Designing a minibinder against an SDR family oxidoreductase

The target is an SDR family oxidoreductase from an Actinomycetes bacterium.

Target sequence: MTTVIRQRPCNSLDDISRQLREAFLALRQAIATESPVVIVVSAPDLLGQDSLEGAALATGLVGLMRAATFEGSSKGWHVNVLAVNPEEEPAAEMIEIASQHGSLKGQILNLSSGQFGKIVP

Starting binder: DSIDFFFLKIYIIAFKELYRNIKSLIKRYKDNNDDDDKNEKYDEILELAERIVDEEPERAAKEL

This is the structural model for those sequences.
């Protein structure tokens, strides 16, 4: 039972705040029910190639993943980010790997065609 | 009770990380851009991030 937290289109400052709060609450519930967590973000947003609002939200979601990884390291939590192209869904196989593979903790997995390694959040 | 403290700690750390990342991103955009409309938007997003760091952890603690 994997909890998938998905970045949604972001067109305003209120959207940034709303989606970050919703993501935090979903993460809290997933941890409480011992559900693995995968966060799905827009790769262009994370690379700063689309909009500033989207980039801020995507970057904030990565920050959420990193905070959860840091605080959950002693508890064996698995929180990772999958960066995808807009309108693409990550394959169920990749969600399973990111949520259940013991060596993947606090990682950003680039599933897009963009060059991810030149911008590190 | 201990799980609530843990979530509050995560919430605080996440918002501090968000602020750091957004501040760095906005500084890069402003350094490469002279469009006044975009610079005003960048400032609004930075102000939002500062307010979130200052206000949301306390508000979330009351709600959680």
């Amino acid at each position: 039972m994997t909890t998938v937290i998905r970045q949604r289109p972001c067109n305003s400052l209120d959207d940034i705040s709303r989606q970050l709060r919703e993501a935090f609450l979903a993460l809290r519930q997933a941890i409480a029910t011992e559900s693995p967590v995968v966060i799905v973000v827009s790769a262009p947003d994370l690379l700063g190639q689309d909009s500033l609002e989207g980039a801020a939200l995507a970057t904030g979601l990565v920050g959420l993943m990193r905070a959860a990884t840091f605080e959950g390291s002693s508890k064996g939590w698995h929180v990772n980010v999958l960066a995808v192209n807009p309108e693409e869904e990550p394959a169920a196989e990749m969600i399973e790997i990111a949520s259940q593979h013991g060596s993947l903790k606090g990682q950003i997995l680039n599933l897009s065609s963009g060059q991810f390694g030149k911008i590190v959040p | 009770d201990s799980i609530d403290f843990f979530f509050l700690k995560i919430y605080i750390i996440a918002f501090k990380e968000l602020y750091r990342n957004i501040k760095s991103l906005i500084k890069r955009y402003k350094d490469n851009n002279d469009d006044d409309d975009k610079n005003e938007k960048y400032d609004e997003i930075l102000e939002l991030a500062e307010r979130i760091v200052d206000e949301e952890p306390e508000r979330a603690a009351k709600e959680l």

All structures and outcomes here are predictions from a structural model, and none has been verified by experiment.

If we introduce A14M into the binder's first helix, we see tighter predicted binding. The starting design has no reliable placement on the target, whereas this mutant docks with M14 against target L20 and L64. Methionine probably reaches a hydrophobic patch that alanine is too short to fill. This becomes the template, the design on which we build.

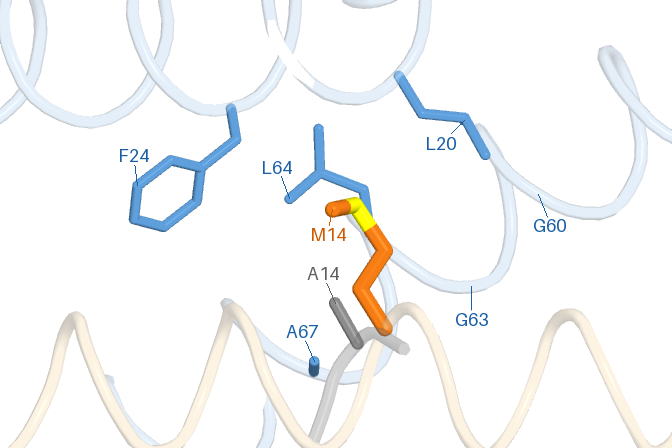
A14M, with the old side chain in gray, the new one in orange, and target residues including L20, F24 and L64 in blue. Here and below, any dashes link polar atoms that lie close in one sampled model; the description keeps to bonds found in a majority of the models.

The interface after E56F, in the second helix, is plausibly less stable. Binder E56 forms a salt bridge with target R21, and with phenylalanine there the model cannot settle on a pose. An aromatic ring seems a poor substitute at this polar spot, so we keep E56.

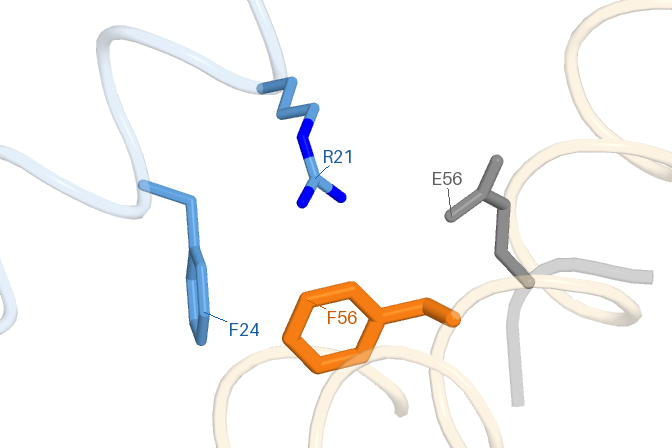
E56F with target R21 and F24.

N21K, in the first helix, is likely an improvement. The asparagine lies against target T59, and the lysine extends to A55 as well, presumably using its long aliphatic stem. Binder I3 loses target W77 and binder L25 loses A55, but K21 joins the template.

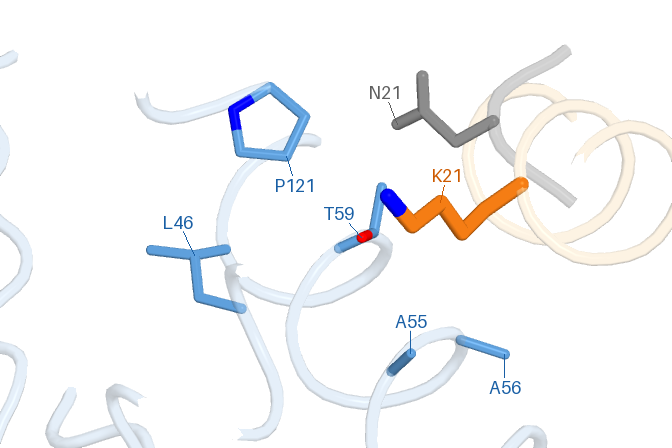
N21K with target A55, A56 and T59.

With K9R and L18F together, we see much tighter predicted binding. Binder R9 keeps the salt bridge to target E71, though not the lysine's packing, and F18 meets the same target I16, L20 and A56 as the leucine. The ring may fill that hydrophobic surface better, but the contacts alone do not explain so large a gain, and we cannot divide the credit. Both edits stay.

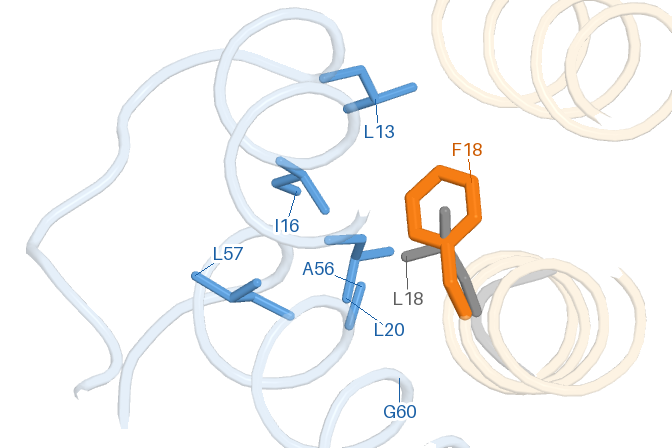
L18F with target I16, L20 and A56.

After M14W, E17R and F18L, the interface is plausibly far less stable. In the template, M14 sits against target L20, F24 and L64, E17 against G63, and F18 against I16, L20 and A56; the mutant has no convincing pose. Tryptophan may be too bulky at 14, but we have also reversed a charge and removed the ring at 18. All three edits are dropped.

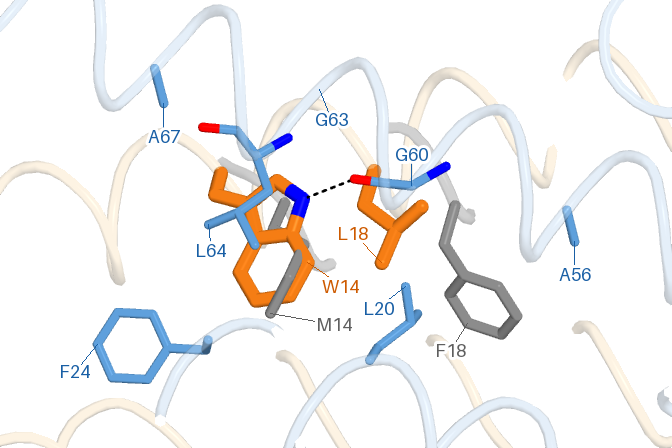
M14W and F18L with target L20, F24, A56 and L64.

F6R with I45M is likely an improvement. Binder R6 rests on target E71, as the phenylalanine did, and also reaches K75 despite their like charges. In the second helix, M45 keeps the isoleucine's contacts with target L13 and L52, while binder I52 picks up S17. Flexible side chains may fit these sites better, though either edit could be responsible. We carry both forward.

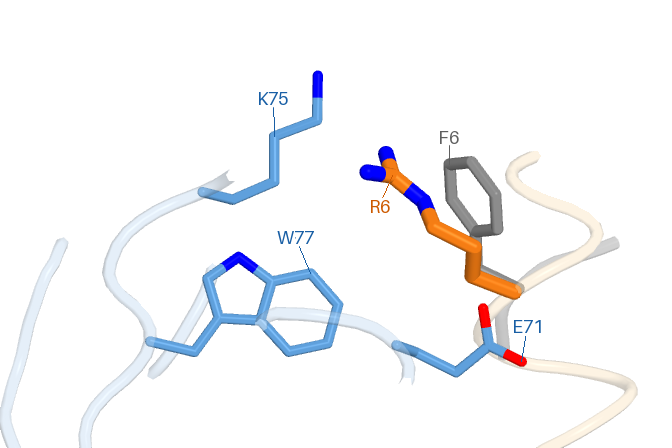
F6R with target E71, K75 and W77.

If we make K21H, predicted binding loosens. Histidine gains a hydrogen bond to target T59 and keeps A55, but loses A56. Elsewhere, binder I3 regains W77, and R6 adds a salt bridge and a backbone hydrogen bond to target E71. These gains do not rescue the mutant, which suggests that lysine's reach matters more here than a hydrogen bond. K21 stays.

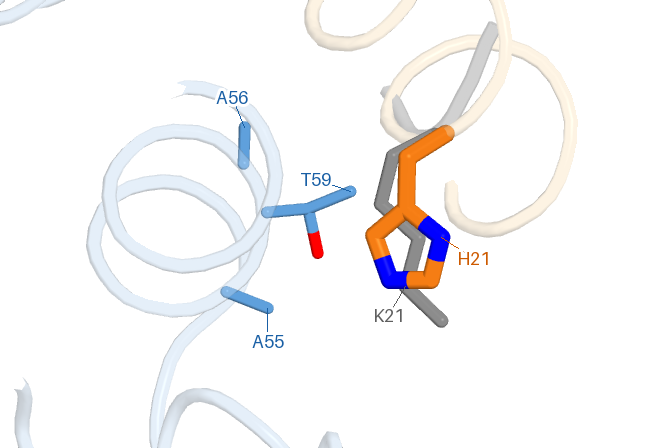
K21H with target A55, A56 and T59.

The interface after E17K is plausibly as stable as before. Both side chains lie over target G63 with no charged partner, which may be why the sign of the charge hardly matters. The template is unchanged.

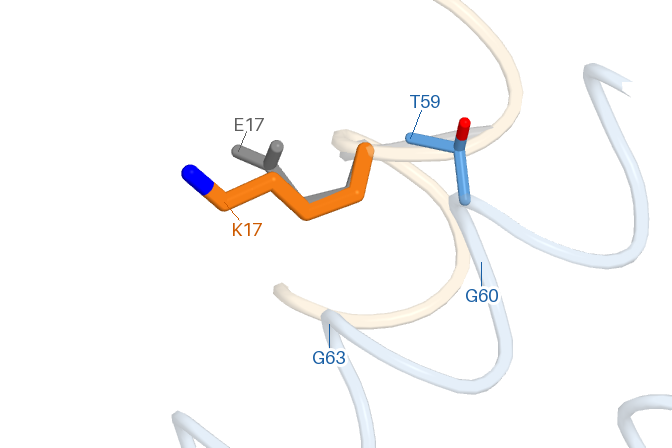
E17K with target T59, G60 and G63.

The combination of I22N, L25M and E56R is likely a major setback, and it leaves no dependable pose. Binder I22 had covered target L13, L52 and A56, binder L25 had touched L52, and E56 had bonded to S17 and R21. We now have a polar amide on a hydrophobic patch and an arginine facing an arginine, either of which could do the damage. None of the edits is kept.

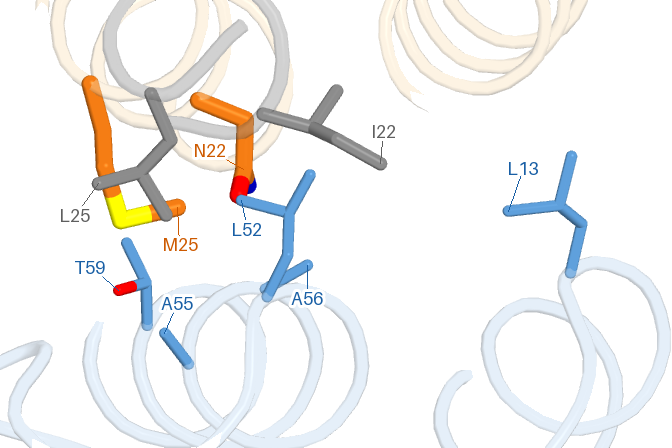
I22N and L25M with target L13, L52 and A56.

When we introduce F7L, E17A and A60M, we see tighter predicted binding. Binder L7 keeps target F24 and R28 but gives up I31 and W77, and A17 shifts its contact from G63 to T59. In the second helix, where A60 had no consistent partner, M60 reaches target R21, F24 and L25. Binder I3 gains W77 and R6 gains a salt bridge and backbone hydrogen bond to E71, while binder L64 loses F24. The new methionine packing is an attractive explanation, though it is not isolated. All three enter the template.

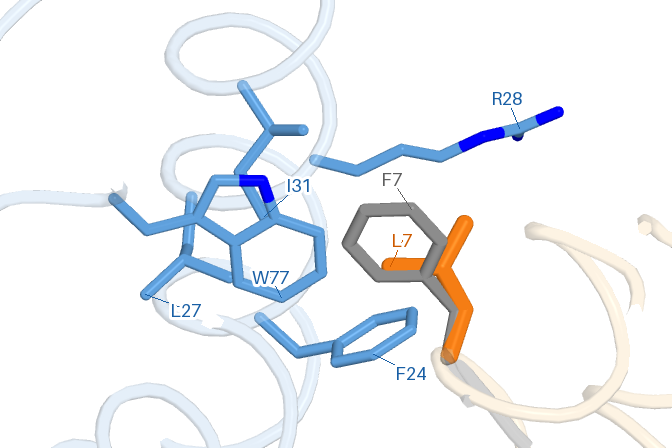
F7L with target F24, R28, I31 and W77.

After E63D, near the binder's C-terminus, the interface is plausibly just as stable. Either acid only grazes target R28, so shortening it probably changes little. We retain E63.

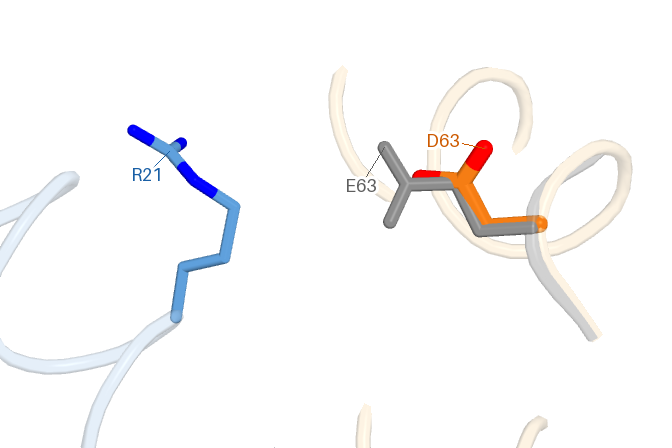
E63D with target R21.

Y42F with A49R, both in the second helix, is likely a large setback. Binder position 42 loses a faint contact with target L52, and R49 merely brushes L13, as the alanine did. Binder M14 gains G60, but I22 loses target L13 and I52 loses S17. Those losses suggest that the edits disturb how the helices sit, perhaps through a bulky charge beside the hydrophobic patch. We discard both.

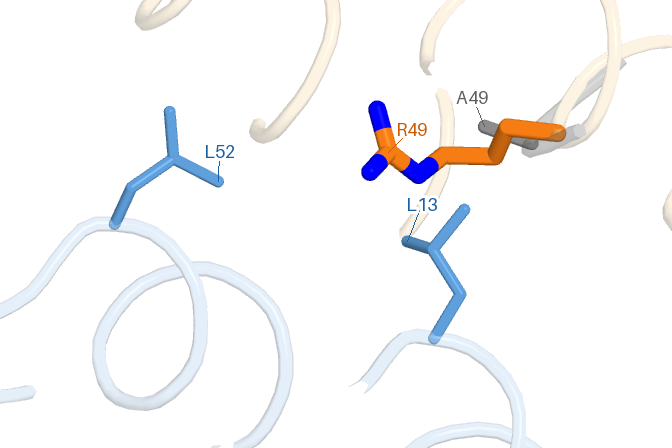
A49R with target L13 and L52.

If we introduce R59E, predicted binding holds steady. Binder R59 leans on target R21 despite their like charges, and the glutamate makes no lasting contact. Lost packing and relieved repulsion may roughly cancel. R59 remains.

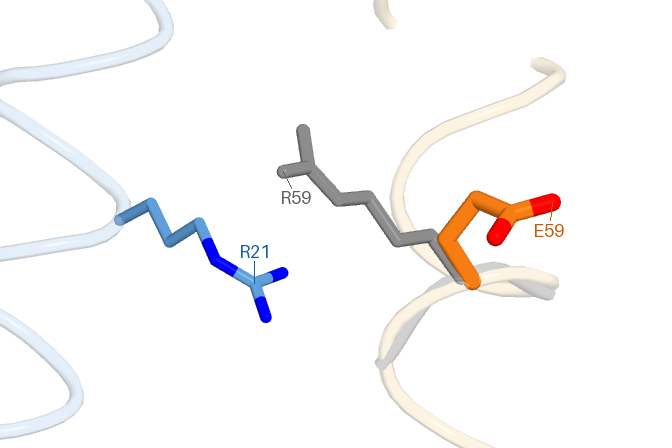
R59E with target R21.

With R6M and R59E together, the interface is plausibly as stable as the template's. Binder M6 gives up the salt bridge and hydrogen bond to target E71, but lies against E71, K75 and W77 without repelling K75. E59 again has no regular partner. Since R59E alone is neutral, packing appears able to replace the polar bonds at 6. Neither edit is adopted.

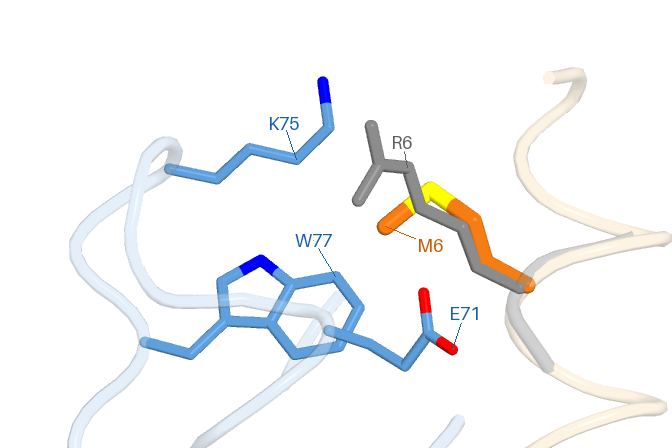
R6M with target E71, K75 and W77.

R9N with L64W is likely a setback. Binder N9 has a hydrogen bond to target E71 in place of the arginine's packing and salt bridge, and R6 loses its own bridge to E71. At the binder's tail, W64 rests on target R28 just as the leucine did. The loss of charge pairing at E71 is the more visible cause, though the tryptophan may contribute. We keep the template.

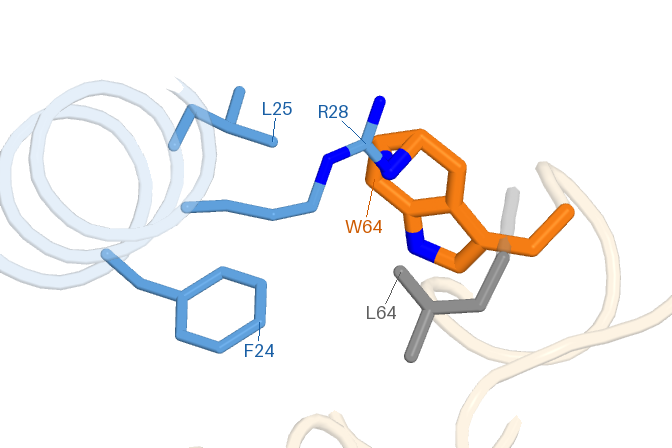
L64W with target F24, L25 and R28.

If we make A17L, we expect steady binding. Leucine touches target G63 instead of T59, binder R6 gains W77, and M14 trades target F24 for G60. As with E17K, position 17 seems tolerant, and we stay with alanine.

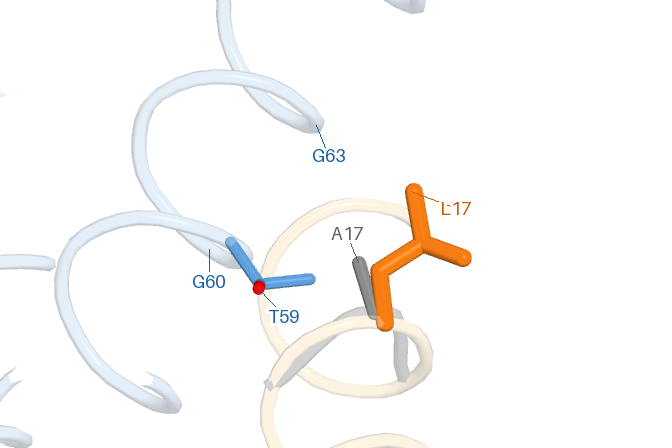
A17L with target T59, G60 and G63.

The interface after E56L and R59Q is plausibly less stable. Binder L56 loses the hydrogen bond to target S17 and finds no replacement, while Q59 only skims S17 and R21. Binder R6 gains W77, but M60 loses target F24 and L25, and binder L64 loses R28. Since position 59 tolerates glutamate, suspicion falls on the loss of E56, whose polar contact may hold the second helix in place. Neither edit stays.

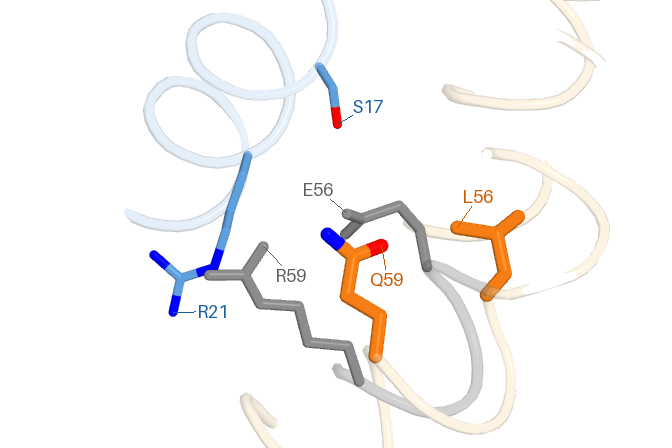
E56L and R59Q with target S17 and R21.

R6K with R59E is likely a wash. Binder K6 preserves the packing, salt bridge and backbone hydrogen bond at target E71 and no longer approaches K75. E59 remains unengaged, and binder M60 loses target L25. Lysine seems to serve as well as arginine at 6, and the template stands.

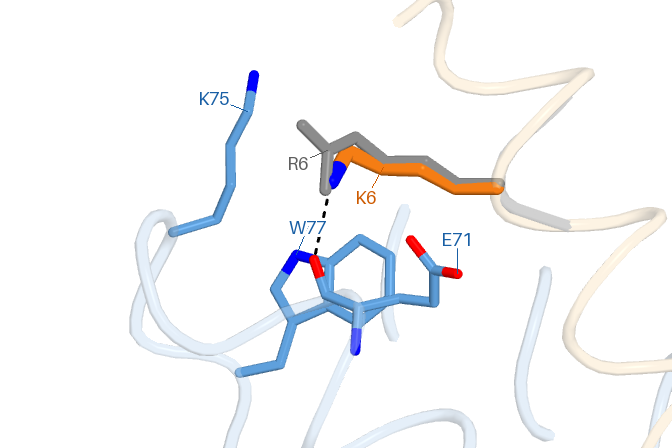
R6K with target E71, K75 and W77.

The best design carries F6R, F7L, K9R, A14M, E17A, L18F, N21K, I45M and A60M. It has a confidently modelled interface and is predicted to bind far better than the start.

Final binder: DSIDFRLLRIYIIMFKAFYRKIKSLIKRYKDNNDDDDKNEKYDEMLELAERIVDEEPERMAKEL

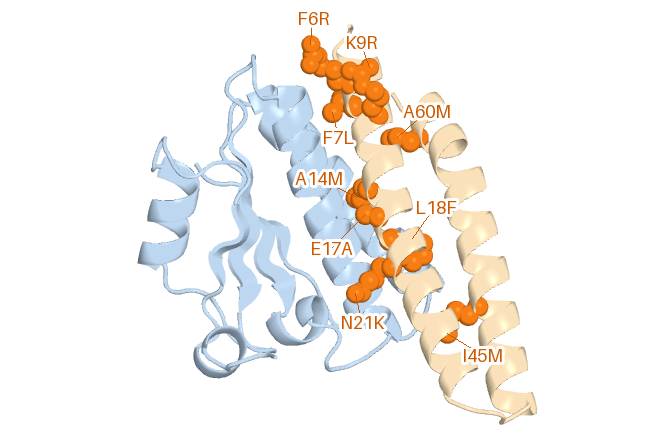
The final complex, with the target in pale blue, the binder in pale orange, and side chains that differ from the start as orange spheres.

For this target, the predictions favor a hydrophobic stripe along the binder's first helix. Methionine at 14 covers target L20, F24 and L64, phenylalanine at 18 covers L13, I16, L20 and A56, and isoleucine at 22 covers L13, L52 and A56. Binder L7 and I10 extend the stripe over target F24, and the second helix adds methionines at 45, against target L13 and L52, and at 60, against R21, F24 and L25.

Around that core, the model prefers lysine at 21 reaching across target A55, A56 and T59, a positive residue at 9 paired with E71, and glutamate at 56 beside S17 and R21. Arginine, lysine and methionine all serve at 6, and binder positions 17, 59 and 63 tolerate the changes tried. The predictions argue against histidine at 21 and against replacing E56. They also warn against tryptophan at 14, asparagine at 9 or 22, and arginine at 49, although each of these was tested only alongside other edits.